# An antibody Fv against a basic face of a YwbE family protein

The surface covered on this bacterial YwbE family protein combined a lysine-rich helical turn, strands bearing further basic side chains, and a loop lined with serines. The binder was an antibody Fv, numbered here sequentially along each chain.

Target sequence: MKNEYRKNIKPGMEVEIVLKKDQATGKLTNGIVKAILTSSLHHSRGIKVKLDDGQVGRVQKILTDEIGNPLED

Starting Fv: VH: EVQLVESGGGLVRPGRSLRLSCTVSGFTISEYGVSWVRQAPGKGLEWISFIGTFKGVVTKEYAASVKGRFTISRDDSKNIAYLQMNSLKTEDTAVYYCTRDEILTDDDSLWIRIEVWGQGTTVTVSS VL: DIQMTQSPSSLSASVGDRVTITCRTSQDIEDDLAWYQQKPGKAPKLLIFDADDLQTGVPSRFSGSGSGTVFTLTISSLQPEDFAAYYCQQYDRFPLTFGQGTRLEIK

The third heavy-chain binding loop lay against target V56 and reached target K21 and K50. Light-chain aspartates paired with target K20, R45, K48 and R58, while the second light-chain loop met target S39 and S40. Nothing was assayed: all structures and effects on binding were computed. Each design was compared with the parent, meaning the best design up to that point.

## Heavy-chain T105G with light-chain D52K and L54K

Heavy-chain T105, changed to glycine, had touched target G54 and bonded backbone to backbone with target V56. Lysines replaced light-chain D52, a partner of target H43 and R45, and light-chain L54, whose backbone bonded to target S39.

The design underperformed in silico. Both backbone bonds survived, but light-chain K52 found no lasting partner, and light-chain T56 released target S39. Reversing the charge beside target R45 was a plausible cause, though not an isolated one.

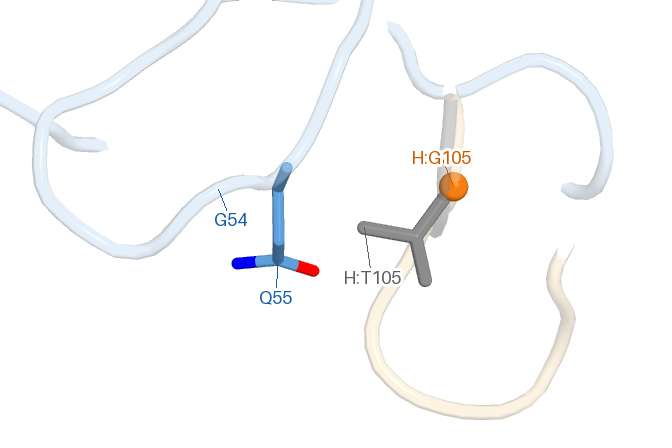
Heavy-chain T105G near target G54 and Q55, with the old side chain gray, the replacement orange and target residues blue. In every panel, a dashed line is a polar contact in that particular model; the description keeps to bonds found in a majority of the models.

## Heavy-chain W111Q with light-chain E30L and F49A

Glutamine replaced heavy-chain W111, which rested on target K20. Leucine replaced light-chain E30, which grazed target K20 and Q23, and alanine replaced light-chain F49, which lay against target S39.

Predicted affinity was essentially unchanged, and the parent was kept. The aromatic contacts largely disappeared, but light-chain L30 settled against target K20, and hydrogen bonds around target S39 rearranged. Gains may have offset losses.

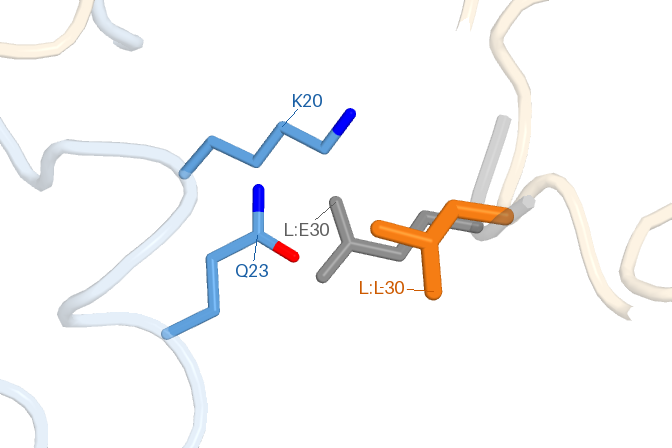
Light-chain E30L beside target K20 and Q23.

## Heavy-chain T105A with light-chain D31H

Alanine replaced heavy-chain T105 beside target G54 and V56, and histidine replaced light-chain D31, which formed salt bridges with target R45 and R58.

Predicted affinity was far lower. No reliable binding arrangement emerged, so the contacts could not explain the drop or assign it to either replacement.

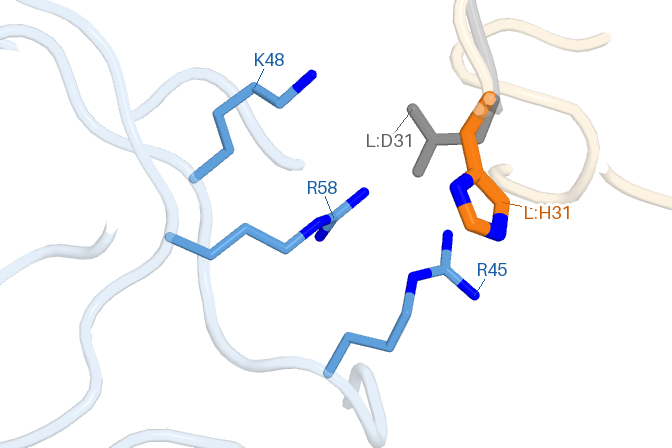
Light-chain D31H, overlaid on the parent's pose, with target R45, K48 and R58.

## Heavy-chain L104S with light-chain D53G and L54R

Heavy-chain L104, which lay against target V56, became serine. Light-chain D53, hydrogen-bonded to target S39 and S40, became glycine, and neighboring L54, a backbone partner of target S39, became arginine.

This combination came out far behind in the prediction, and its placement was uncertain. Losing a nonpolar contact and a hydrogen-bond acceptor could have loosened both chains at once.

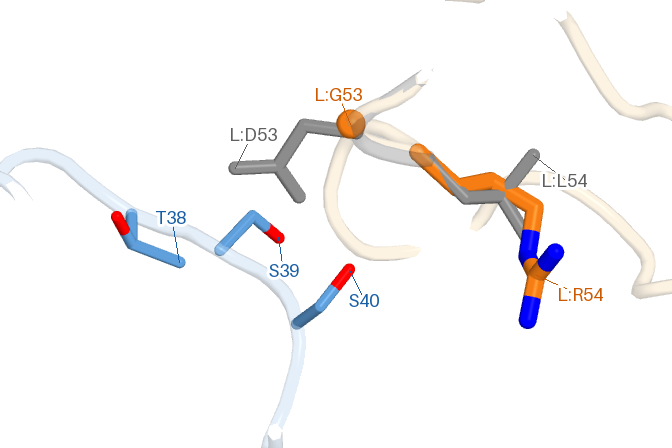
Light-chain D53G and L54R, overlaid on the parent's pose, with target T38, S39 and S40.

## Heavy-chain I103W and W111D

Tryptophan replaced heavy-chain I103, whose backbone bonded to target K50, and aspartate replaced heavy-chain W111 against target K20.

The pair was predicted to diminish binding sharply and gave no dependable structure. Adding bulk at one point while removing it at another may have reshaped the loop.

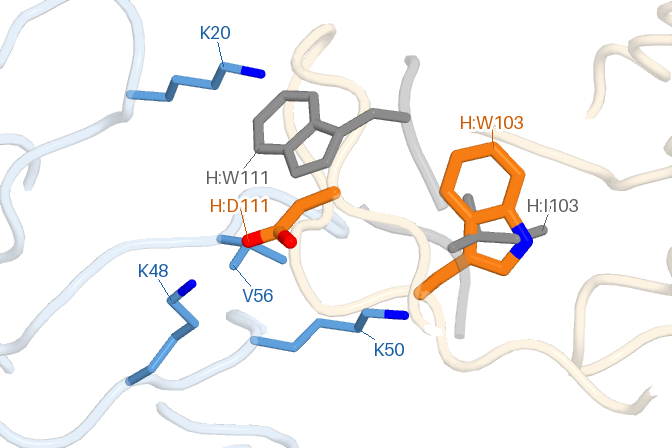
Heavy-chain I103W and W111D, overlaid on the parent's pose, with target K20, K48, K50 and V56.

## Heavy-chain D106Q with light-chain T56L

Heavy-chain D106, changed to glutamine, had nestled against target L19 and K21 and bonded to the latter's backbone. Light-chain T56, changed to leucine, had hydrogen-bonded to target S39.

In silico, the design underperformed badly, with its interface unresolved. Glutamine's extra length and leucine's lack of a hydroxyl could each have disrupted hydrogen bonding.

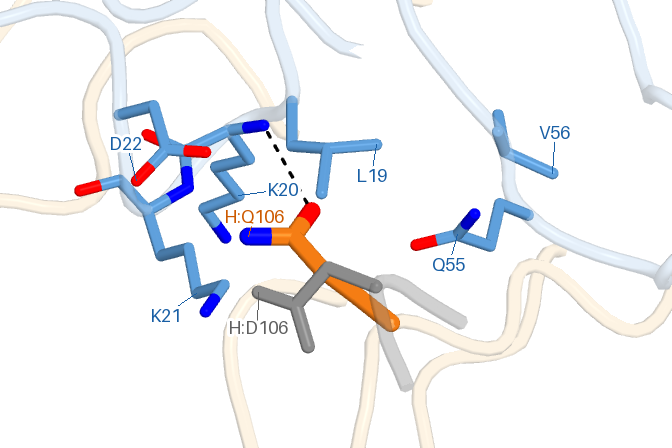
Heavy-chain D106Q among target L19, K20, K21, D22, Q55 and V56.

## Heavy-chain W111Q with light-chain D52N

Glutamine again replaced heavy-chain W111 over target K20. Asparagine replaced light-chain D52, which hydrogen-bonded to target H43 and paired with target R45.

Predicted affinity fell steeply, and the Fv could not be placed reliably. Because heavy-chain W111Q had been tolerated earlier, suspicion fell on the lost negative charge, although the earlier companion replacements might have masked a cost.

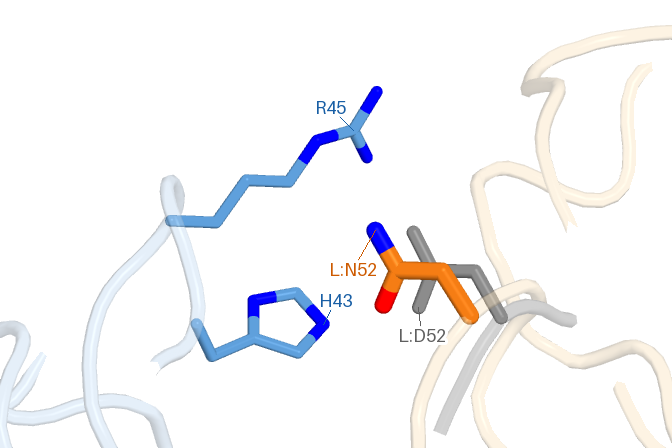
Light-chain D52N beside target H43 and R45.

## Heavy-chain W111E with light-chain Q55T

Here heavy-chain W111, lying on target K20, became glutamate, and light-chain Q55, which only brushed target S39, became threonine.

The prediction put this design far behind the parent, without a trustworthy complex. An acid near a lysine apparently did not suffice, perhaps because the ring had covered the lysine's hydrocarbon stem and nothing here compensated.

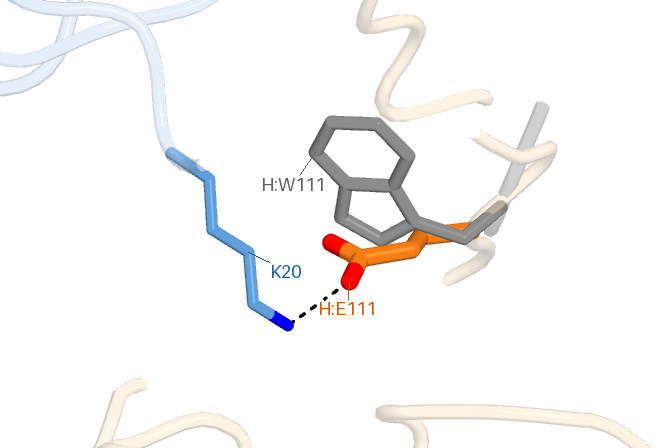
Heavy-chain W111E beside target K20.

## Heavy-chain I103L and W111H with light-chain F49Y

Leucine replaced heavy-chain I103, the backbone partner of target K50, and histidine replaced heavy-chain W111 on target K20. Tyrosine replaced light-chain F49, a framework residue touching target S39.

Together they were predicted to diminish binding greatly. The geometry remained uncertain, leaving no contacts to explain why fairly conservative replacements cost so much.

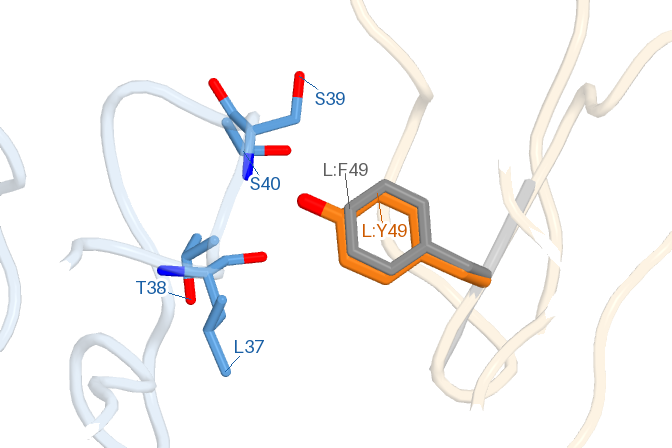
Light-chain F49Y, overlaid on the parent's pose, with target L37, T38, S39 and S40.

## Heavy-chain T105A and D107R

Alanine again replaced heavy-chain T105 beside target G54 and V56, while arginine replaced heavy-chain D107, which leaned on target Q55.

The design outperformed the starting Fv in silico and became the parent. Heavy-chain A105 kept the backbone bond to target V56. Heavy-chain R107 lay along target L19 and K21, formed a salt bridge with target D22 and made a backbone hydrogen bond to target Q55. Heavy-chain F54 also met target G54, although heavy-chain D106 lost its bond to target K21.

Reaching an acid within this basic surface may have outweighed repulsion from nearby target K21 and K27, but the arginine's share was not isolated.

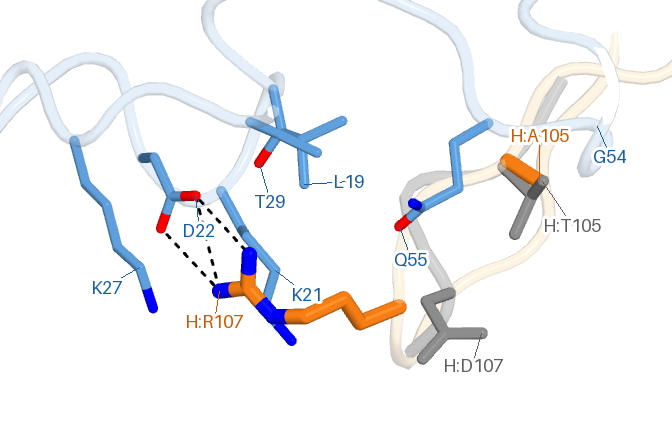
Heavy-chain T105A and D107R with target L19, K21, D22, K27, T29, G54 and Q55.

## Heavy-chain L104V and R107Q

Valine shortened heavy-chain L104 against target V56. Glutamine replaced heavy-chain R107, which touched target L19, K21 and Q55 and paired with target D22.

Predicted affinity was much lower, and no convincing pose was found. Glutamine could not supply the salt bridge, and valine may have fallen short of its nonpolar partner.

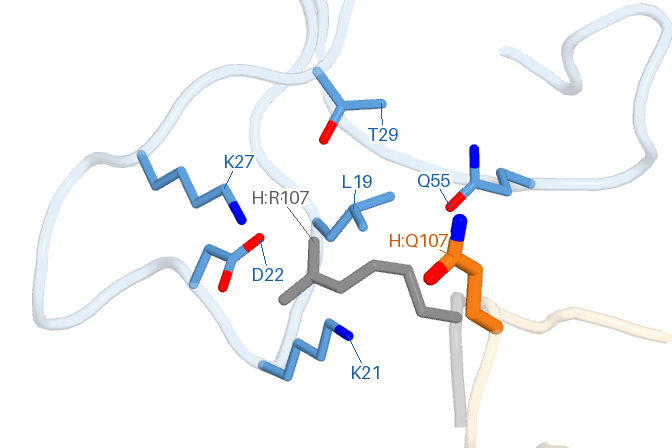
Heavy-chain R107Q with target L19, K21, D22, K27, T29 and Q55.

## Heavy-chain A105L with light-chain E30R

Leucine replaced heavy-chain A105, whose backbone paired with target V56, and arginine replaced light-chain E30 at the fringe of target K20 and Q23.

The design underperformed by a wide margin in silico, with no settled arrangement. Leucine might have crowded the closely paired backbones, though the arginine could also have contributed.

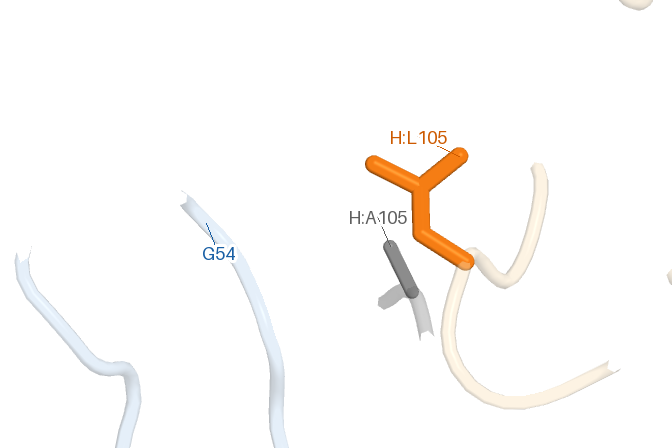
Heavy-chain A105L beside target G54.

## Light-chain D53N and L54A

Light-chain D53, changed to asparagine, had touched target T38 and hydrogen-bonded to target S39 and S40. Light-chain L54, changed to alanine, had bonded to target S39 through its backbone.

These replacements were predicted to diminish binding severely and left the interface undefined. A carboxylate accepts hydrogen bonds on both oxygens, so exchanging one for an amide donor may have mismatched the serine loop.

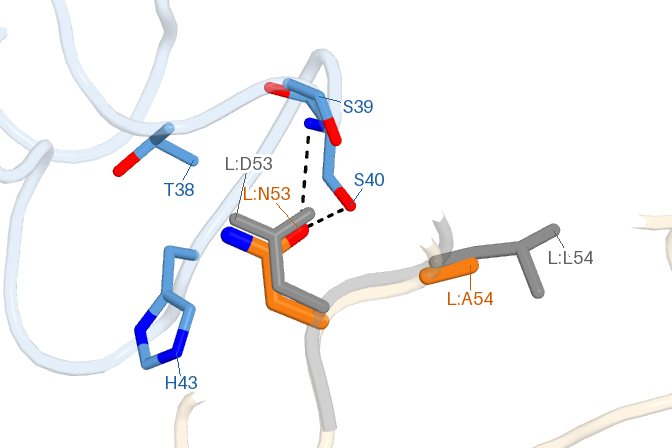
Light-chain D53N and L54A with target T38, S39, S40 and H43.

## Heavy-chain K55D with light-chain D53S and L96I

Aspartate replaced heavy-chain K55, which skimmed target D53. Serine replaced the light chain's own D53 against target T38, S39 and S40, and isoleucine replaced light-chain L96, which had no persistent target contact.

The design trailed far behind in the prediction and lacked a credible pose. Every removal of light-chain D53 had now accompanied a large loss, suggesting a need for that carboxylate, although it was never changed alone.

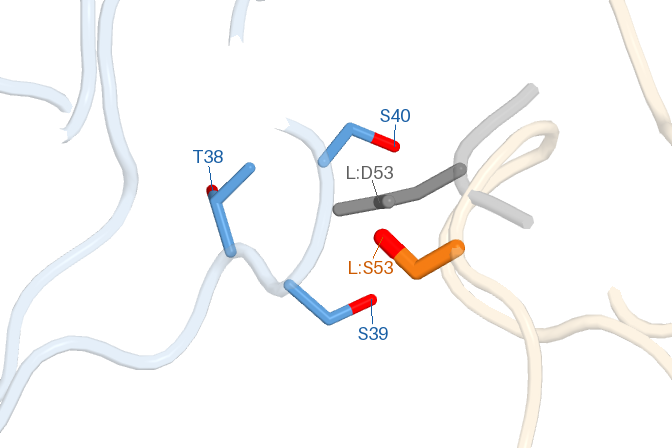
Light-chain D53S beside target T38, S39 and S40.

## Heavy-chain F54Y with light-chain D31H and L54N

Tyrosine replaced heavy-chain F54 on target G54. Histidine replaced light-chain D31, the salt-bridge partner of target R45 and R58, and asparagine replaced light-chain L54, backbone-bonded to target S39.

Predicted affinity was higher, and all three replacements were carried forward. Heavy-chain Y54 and light-chain N54 preserved their predecessors' contacts, while light-chain H31 rested on target R45 without the salt bridges. Heavy-chain D106 regained its bond to the backbone of target K21.

These contacts did not clearly explain the gain. Notably, light-chain H31 and heavy-chain A105 had fared poorly together in the starting Fv, so their effect apparently depended on the other replacements present.

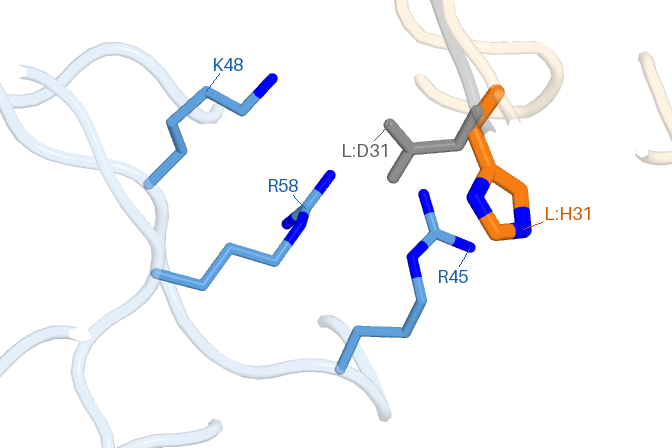
Light-chain D31H with target R45, K48 and R58.

## Heavy-chain R107K with light-chain D92N

Lysine replaced heavy-chain R107, which stretched across target L19 and K21 to target D22. Asparagine replaced light-chain D92, which held target K20 through a salt bridge and a backbone bond.

The pair came out far behind in the prediction. Heavy-chain K107 only grazed target K21 and Q55, and light-chain N92 kept just the backbone bond. Either lost salt bridge could have mattered, and positive charge alone did not reproduce arginine's contacts.

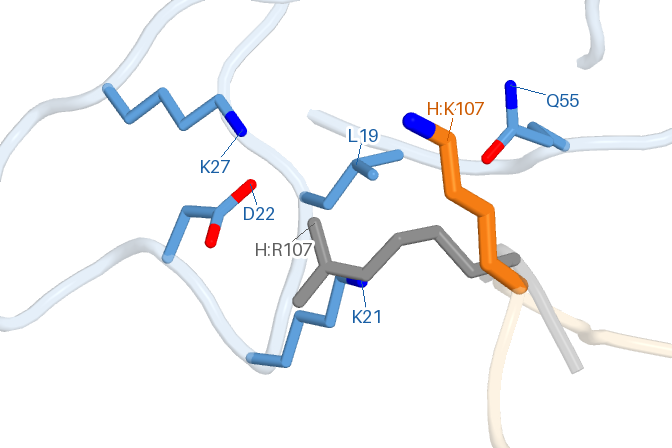
Heavy-chain R107K with target L19, K21, D22, K27 and Q55.

## Heavy-chain D106N with light-chain T56S

Asparagine replaced heavy-chain D106 against target L19 and K21, and serine replaced light-chain T56, a hydrogen-bond partner of target S39.

Predicted affinity dropped markedly, with no well-defined complex. Since serine retained a hydroxyl, and glutamine at heavy-chain 106 had also accompanied a large loss, the missing carboxylate seemed the likelier cause. Both designs, however, also altered the threonine.

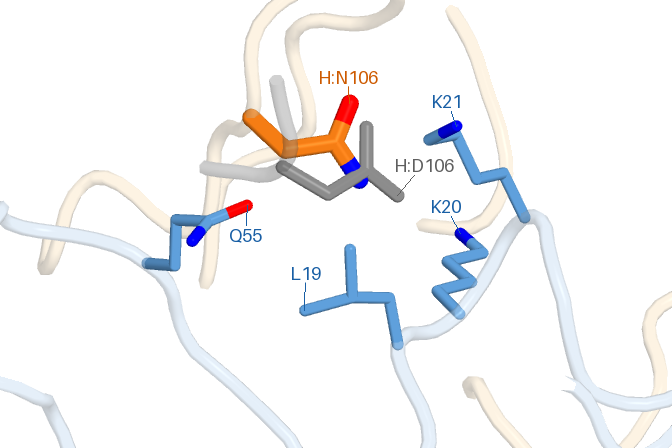
Heavy-chain D106N with target L19, K20, K21 and Q55.

## Light-chain E30K and D32E

Lysine replaced light-chain E30, which scarcely reached target K20, and glutamate lengthened light-chain D32, which formed a salt bridge with that same residue.

The pair was predicted to boost binding and was retained. Both new side chains lay against target K20, and light-chain E32 now formed its salt bridge with target K48. The extra methylene may have let the acid reach a different lysine while adding nonpolar contact, though neither replacement was tested alone.

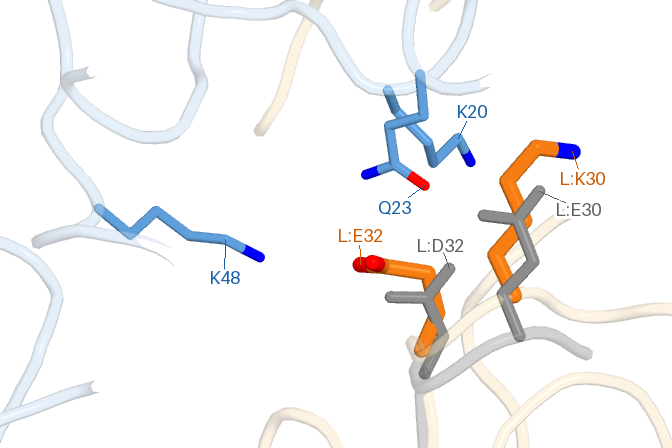
Light-chain E30K and D32E with target K20, Q23 and K48.

## The resulting Fv

This last design was the best overall, with far higher predicted affinity than the start and a confidently modelled interface. It carried heavy-chain F54Y, T105A and D107R, and light-chain E30K, D31H, D32E and L54N.

Final Fv: VH: EVQLVESGGGLVRPGRSLRLSCTVSGFTISEYGVSWVRQAPGKGLEWISFIGTYKGVVTKEYAASVKGRFTISRDDSKNIAYLQMNSLKTEDTAVYYCTRDEILADRDSLWIRIEVWGQGTTVTVSS VL: DIQMTQSPSSLSASVGDRVTITCRTSQDIKHELAWYQQKPGKAPKLLIFDADDNQTGVPSRFSGSGSGTVFTLTISSLQPEDFAAYYCQQYDRFPLTFGQGTRLEIK

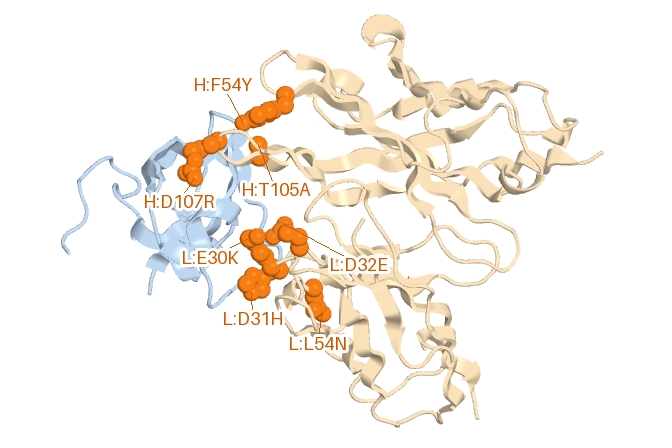
The whole final complex, with the target pale blue, the binder pale orange and side chains that differ from the start as orange spheres.

## What the target wanted from a binder

In the heavy chain, the predictions favored leucine at 104 against target V56, a small residue at 105 where the backbones paired, aspartate at 106 beside target K21, and arginine at 107 reaching target D22. Tryptophan at 111 was the safest cover for target K20; its loss was tolerated only in a design where light-chain L30 met that lysine.

In the light chain, they favored aspartates at 52 for target H43 and R45, at 53 for the serine loop and at 92 for target K20, along with threonine at 56 and the K30 and E32 pair. Light-chain D50 and heavy-chain E102 and D108 also formed salt bridges but were never varied.

The predictions disfavored designs that removed the acids at light-chain 52, 53 or 92 or heavy-chain 106, even for similar amides. The same held for shrinking heavy-chain 104, placing leucine at 105, or exchanging arginine at 107 for lysine or glutamine. Because replacements always came in groups, these preferences remained inferences, but on this basic surface the placement of each charge appeared to matter more than the total negative charge.